# A helical minibinder against an ArnR1-like winged helix protein

The starting design was a 66-residue helical minibinder, modelled against an ArnR1-like winged helix-turn-helix domain-containing protein from a Candidatus Bathyarchaeota archaeon. All structures and binding outcomes here were predicted by computer rather than measured.

Target sequence: MRGGARREGTPRLDGLRRFLKAVKELGPTSVYHAARESGLPYITAYRYTRYCLEKGLMASLRESGRGSLQLILTERGQKLLEALKALAAPEPAA

Starting design: QMSLFEIFKILFGVFSKEELLEHFKEFLSSSKFRRLIAGTDDPKDVKKYKEKFKKMVDEYFEKLKQ

Binder M2 and the helix 1 residues I7 and I10 lay along the target helix that runs through K79, L80, A83 and L87. The binder's G13 and V14 made backbone hydrogen bonds to target R76 and K55, respectively, and F15 in the following loop rested against target L13 and L80. From helix 2, E19 met target Y51 and K55, while H23, E26 and F27 gathered around target L13. Binder S30 and S31 reached target L87 and E91.

Each variant was built on, and compared with, the best design so far, called the template. Edits always refer to binder residues.

## Helix 1 and its surroundings

Per the model, binding after V14T+K32R+V57I moved upward from the starting design. At the end of helix 1, T14 kept the backbone hydrogen bond to target K55 but packed against target L80 instead of L57 and R76. In helix 3, K32 had only grazed target A86, whereas R32 reached target E91, a suitable partner for a positive side chain. Position 57, in helix 4, stayed off the interface. No edit could be credited alone, and all three entered the template.

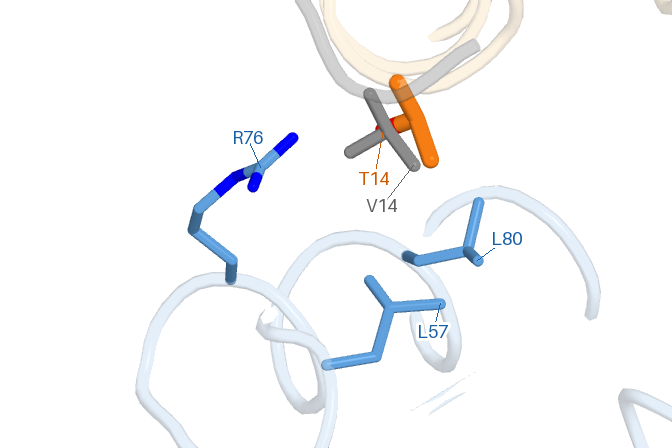
V14T beside target L57, R76 and L80, with the old side chain gray, the new one orange and target residues blue. The close-ups each come from a single predicted structure, whose polar contacts are dashed; the text goes by what most predictions agree on, which may be fewer bonds.

Once I7L+T14P was in the sequence, predicted affinity was far lower. Position 7 shifted from target A86 to A83, and P14 touched target L57 but lost the hydrogen bond to K55. Proline lacks an amide hydrogen and constrains the backbone, so it may have distorted the helix end. New contacts elsewhere, including a salt bridge from binder E18 to target R7, did not compensate, and the template stood.

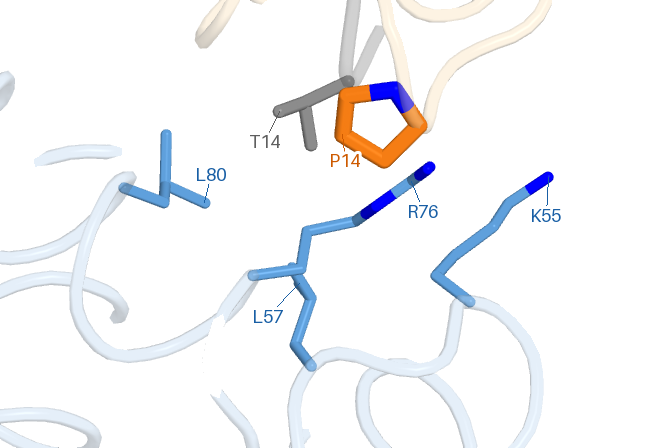
T14P with target K55, L57, R76 and L80.

Variant T14K+F27Q had far lower computed affinity than the template and was dropped. The model could not place it reliably, so its contacts were unknown. Lysine would bring positive charge near target K55 and R76, and glutamine would put a polar group where F27 had covered target L13 and L87. Either could have been harmful.

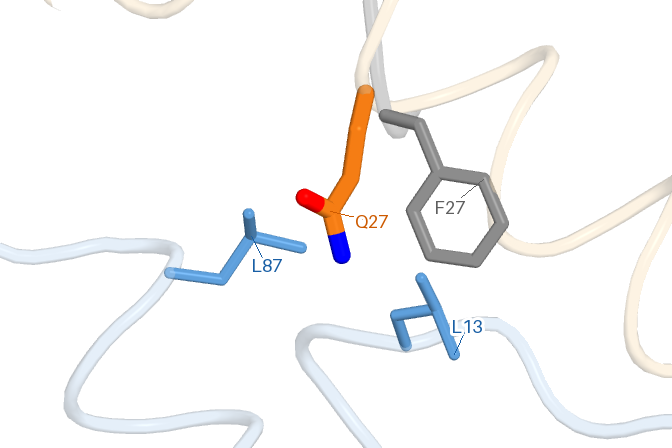
F27Q, laid onto the template's pose, with target L13 and L87.

Were the binder to take on L11N, the expected result would be a large loss of binding. L11, in helix 1, had only brushed target L80, L84 and L87, yet the asparagine variant found no dependable binding position. Leucine, which was retained, probably suited these nonpolar neighbours or supported the binder's own fold.

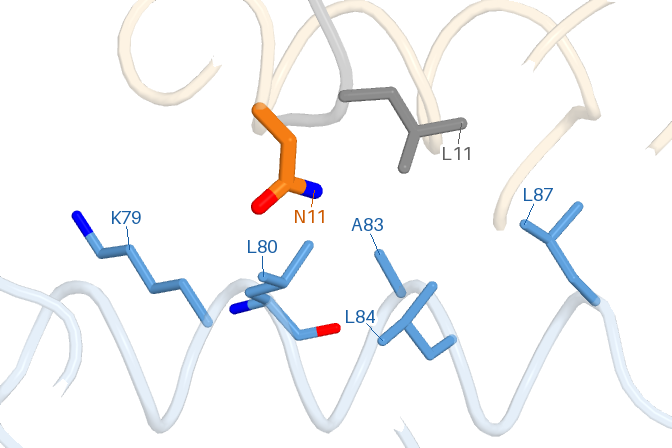
L11N with target K79, L80, A83, L84 and L87.

## Around target L13 and L80

Modelled binding after H23V moved downward, and the edit was set aside. In helix 2, valine touched target T10 and L13 just as histidine had, and binder F15 gained a contact with target Y51. The contacts did not explain the decline.

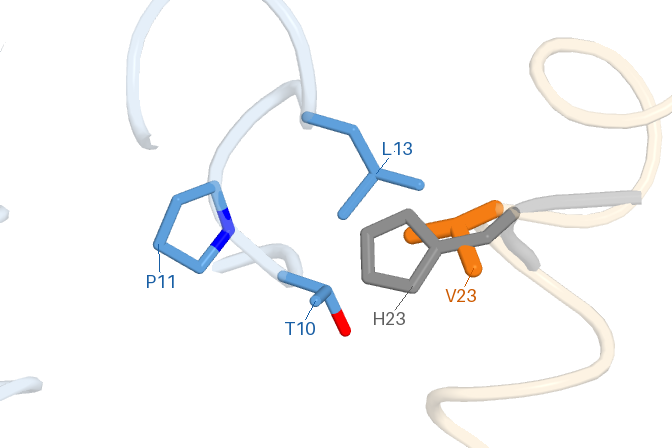
H23V with target T10, P11 and L13.

With F27L in the sequence, predicted affinity was higher, and this variant became the template. Leucine kept the helix 2 contact with target L13 but gave up target L87, against which binder L11 now settled. Binder T14 lost its contact with target L80. A smaller side chain that remained hydrophobic may have let its neighbours fit better.

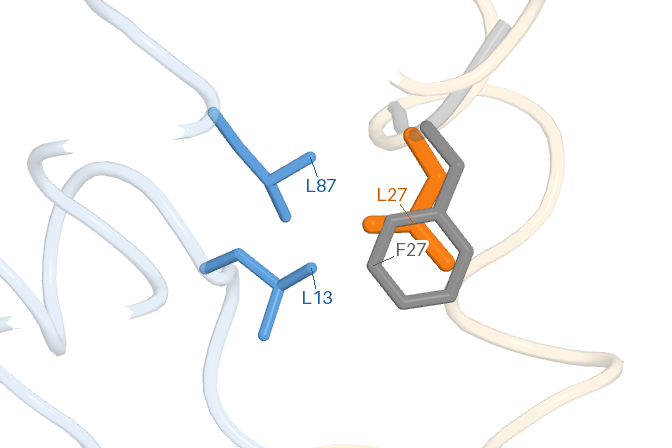
F27L with target L13 and L87.

Variant I10L+E19P showed far lower computed affinity and was discarded. I10 had spanned target K79, L80 and A83, but L10 reached only K79. P19 still touched target T10 but lost glutamate's hydrogen bond to target Y51 and salt bridge with K55, and binder T14 also let go of K55. The broken polar network was a plausible cause, although the edits were not separated.

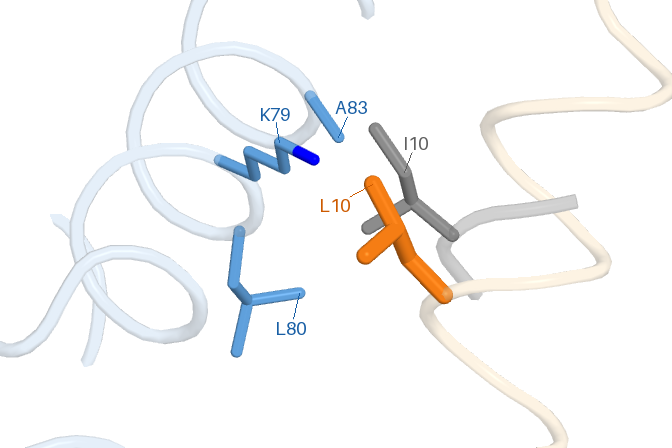
I10L with target K79, L80 and A83.

Giving the binder H23A led to a predicted loss of binding, so histidine stayed. Both residues touched target L13. Alanine favors helices, which suggests that the cost came from its smaller surface more than from any disturbance of helix 2.

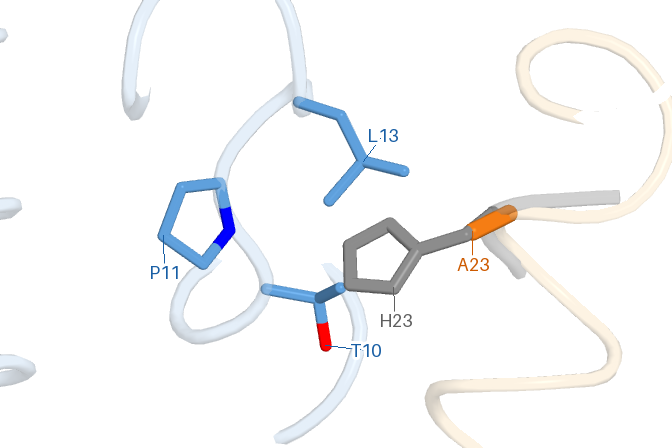
H23A with target T10, P11 and L13.

According to the model, binding after F15S fell steeply. The loop phenylalanine had nestled among target L13, L16 and L80, and with serine no trustworthy pose emerged. A small hydroxyl side chain presumably could not fill this leucine-lined site. The template kept F15.

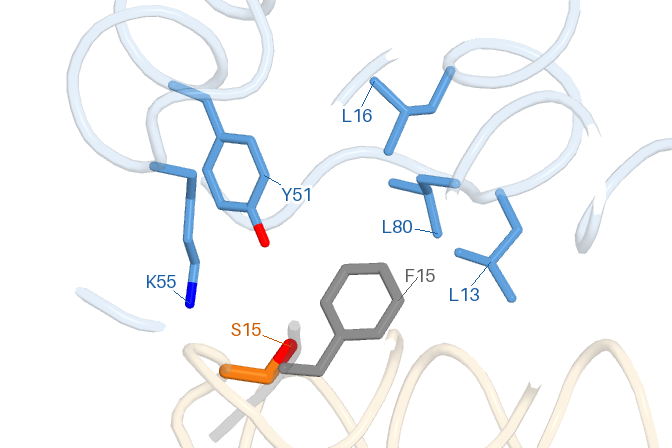
F15S, laid onto the template's pose, with target L13, L16, Y51, K55 and L80.

Once H23N was present, computed affinity was far lower, and the edit was rejected. Asparagine still touched target L13 and added a hydrogen bond to the backbone of target P11. However, binder L11 lost target L87, and binder E22 came near the like charge of target E8. The new bond may have come at the price of a poorer overall fit.

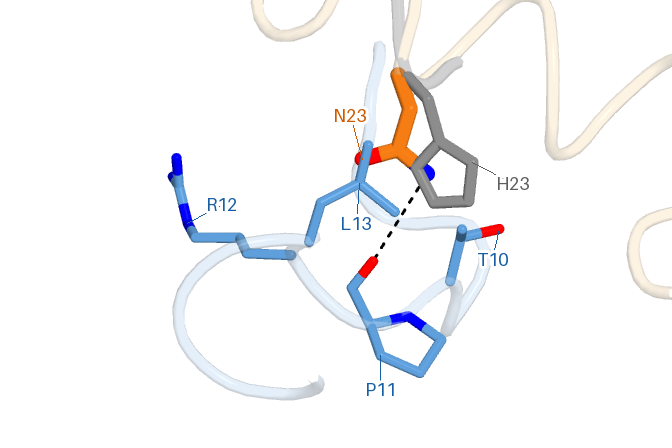
H23N with target T10, P11, R12 and L13.

## Along the target's C-terminal helix

Variant E26W+S30F+R32N had lower predicted affinity than the template and was not kept. W26 lay against target L13 and D14 without glutamate's hydrogen bonds to their backbone. In the loop, F30 covered target L87 and A88 but lacked serine's bond to the L87 backbone. N32 bonded to the backbone of target A89 instead of A86 and gave up a salt bridge with target E91. The added bulk apparently did not repay the polar losses.

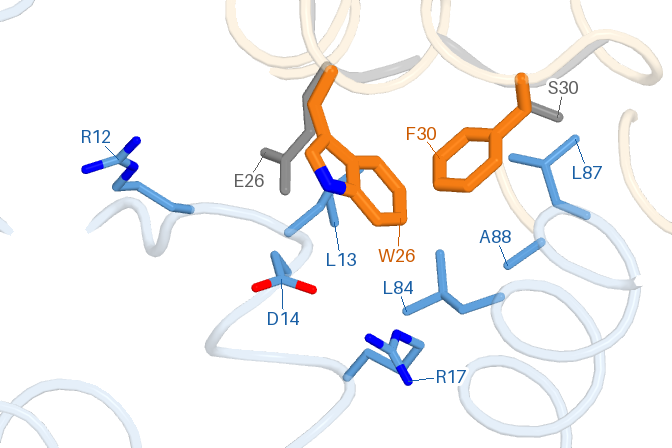
E26W+S30F with target R12, L13, D14, R17, L84, L87 and A88.

Were the binder to adopt M2R+I10M+E18V, the model would expect weaker binding. Near the N terminus, M2 had rested on target E82 and A83, whereas R2 found no lasting partner. M10 kept isoleucine's partners, and V18, in helix 2, only skimmed target R7. Losing the M2 packing was the most visible possible cause. None of these edits was carried forward.

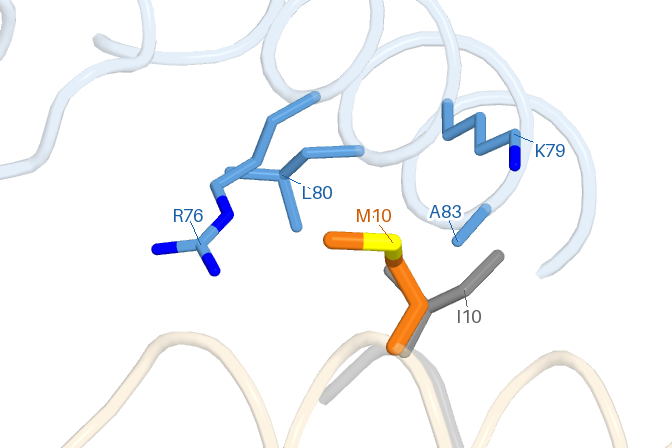
I10M with target R76, K79, L80 and A83.

In the model, binding after I10V+T40G rose, and both edits joined the template. Valine preserved the contacts with target K79, L80 and A83, and binder T14 regained target L80. Loop position 40 had no stable target contact before or after. The shorter branched side chain may have seated helix 1 better, or glycine may have eased the loop.

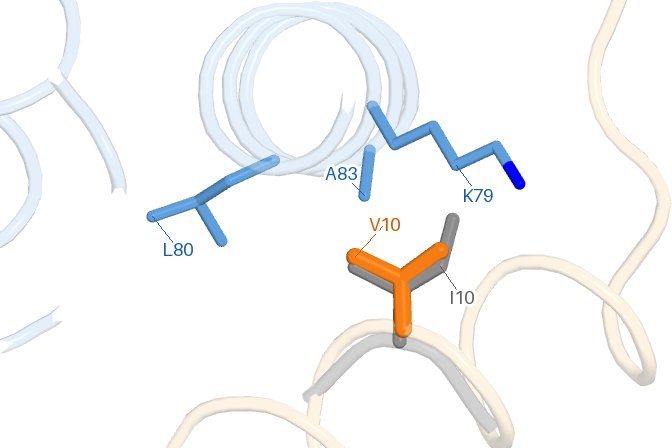
I10V with target K79, L80 and A83.

With S31P in place, predicted affinity was essentially unchanged, and the template kept serine. Proline, often tolerated at the start of a helix, pressed against target E91 where serine had made only glancing contact. Binder R32 lost its hydrogen bond to the backbone of target A86, perhaps cancelling the gain.

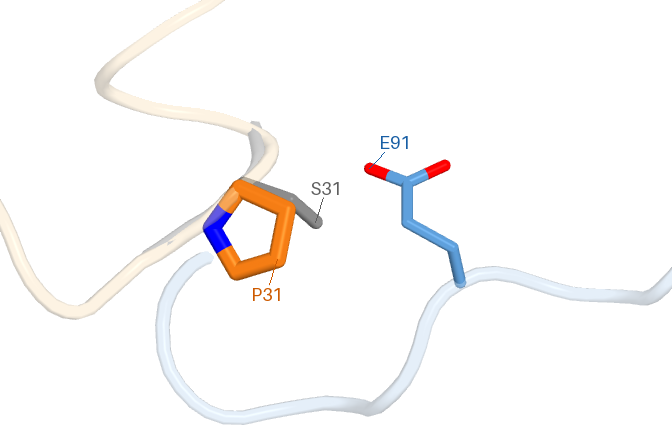
S31P with target E91.

## The binding faces of helices 1 and 2

Variant G13S+H23A had lower modelled affinity and was left behind. S13 kept glycine's backbone hydrogen bond to target R76, and A23 still touched target L13. H23A alone had already been unfavorable on an earlier template, so the result said little about serine.

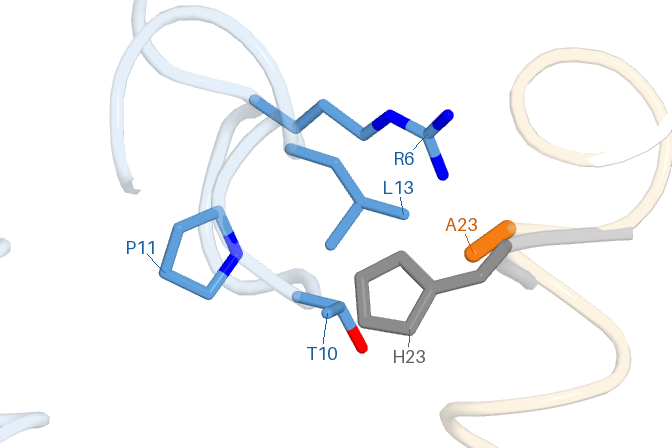
H23A with target R6, T10, P11 and L13.

Introducing I7V+F33L brought a large predicted loss of binding, leaving the template unchanged. V7 held on to target L87 but exchanged A86 for A83, a shift also seen with I7L. In helix 3, L33 lost phenylalanine's faint contact with target L87. Helix 1 may have slipped, or the binder's internal packing may have suffered.

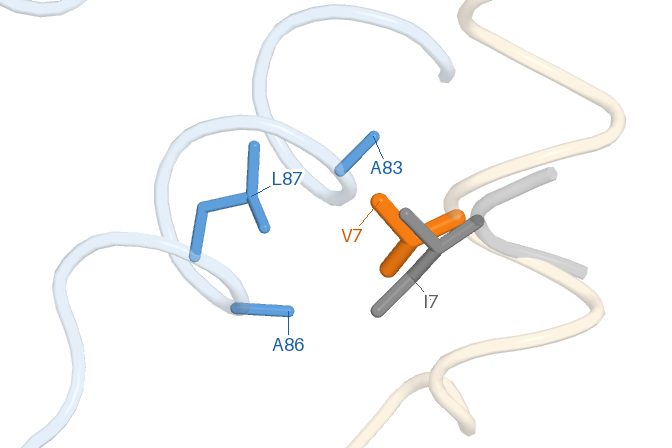
I7V with target A83, A86 and L87.

## Beside target Y51 and K55

Computed binding after E19R moved sharply downward, and glutamate was retained. Arginine hydrogen-bonded to target T10, but the links to target Y51 and K55 disappeared, along with binder T14's backbone bond to K55. Reversing the charge probably turned attraction to that lysine into repulsion.

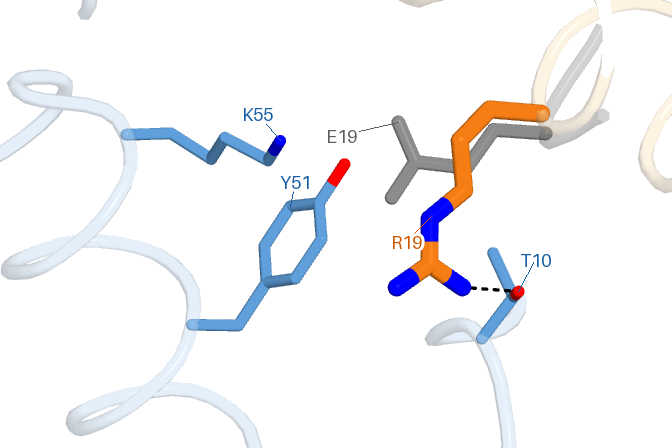
E19R with target T10, Y51 and K55.

Once E19H was in the sequence, predicted affinity was far lower, and the template again stood. Histidine likewise bonded to target T10 in place of Y51 and K55, while binder T14 lost both target K55 and L80. Since histidine is mostly neutral, the missing carboxylate seemed a better common explanation at this position than repulsion alone.

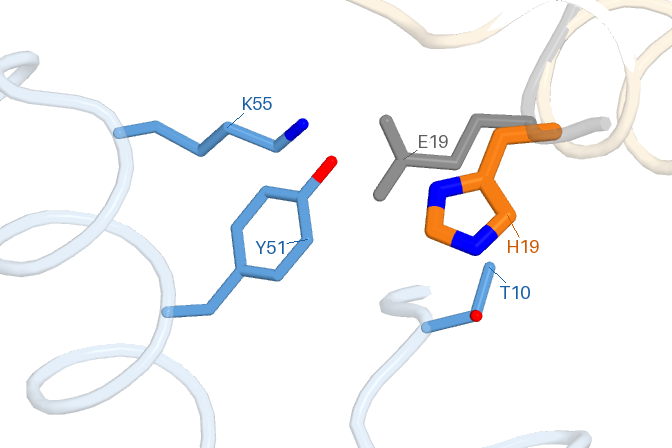
E19H with target T10, Y51 and K55.

## The interface as a whole

The best design carried I10V+V14T+F27L+K32R+T40G+V57I. It was predicted to bind far better than the starting design, and its interface was modelled with confidence.

Final design: QMSLFEIFKVLFGTFSKEELLEHFKELLSSSRFRRLIAGGDDPKDVKKYKEKFKKMIDEYFEKLKQ

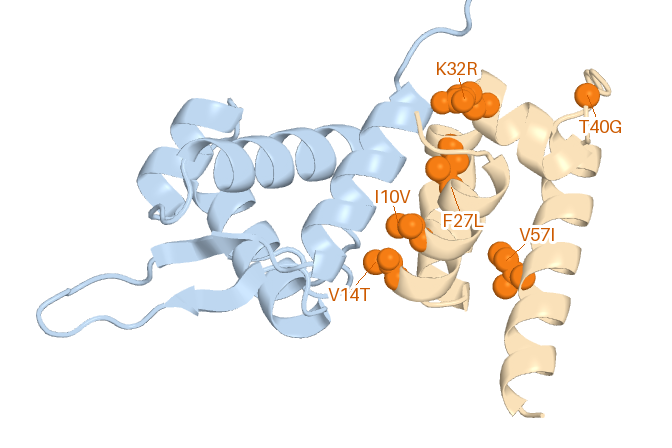
The final complex, with the target pale blue, the binder pale orange and side chains that differ from the start as orange spheres.

The predictions favored a binder that covered the target's leucines, L13, L16, L80 and L87, with well-fitted hydrophobic side chains. Single edits supported phenylalanine over serine at binder position 15, leucine over asparagine at 11, and leucine over phenylalanine at 27. Histidine at 23 outperformed valine, alanine and asparagine. Binder M2, I7, V10 and F33 also belonged to the favored design, though their evidence came only from combined edits.

Around this nonpolar centre, the clearest preference was for glutamate at binder position 19, facing target Y51 and K55. Less directly, the predictions favored binder T14 with its backbone bond to target K55, binder E26 and S30 bonded to the target backbone, and binder R32 near target E91. They argued against small polar residues in the hydrophobic patch, against removing the negative charge at 19 and, more tentatively, against proline at 14 or bulky aromatics in place of the hydrogen bonds at the rim.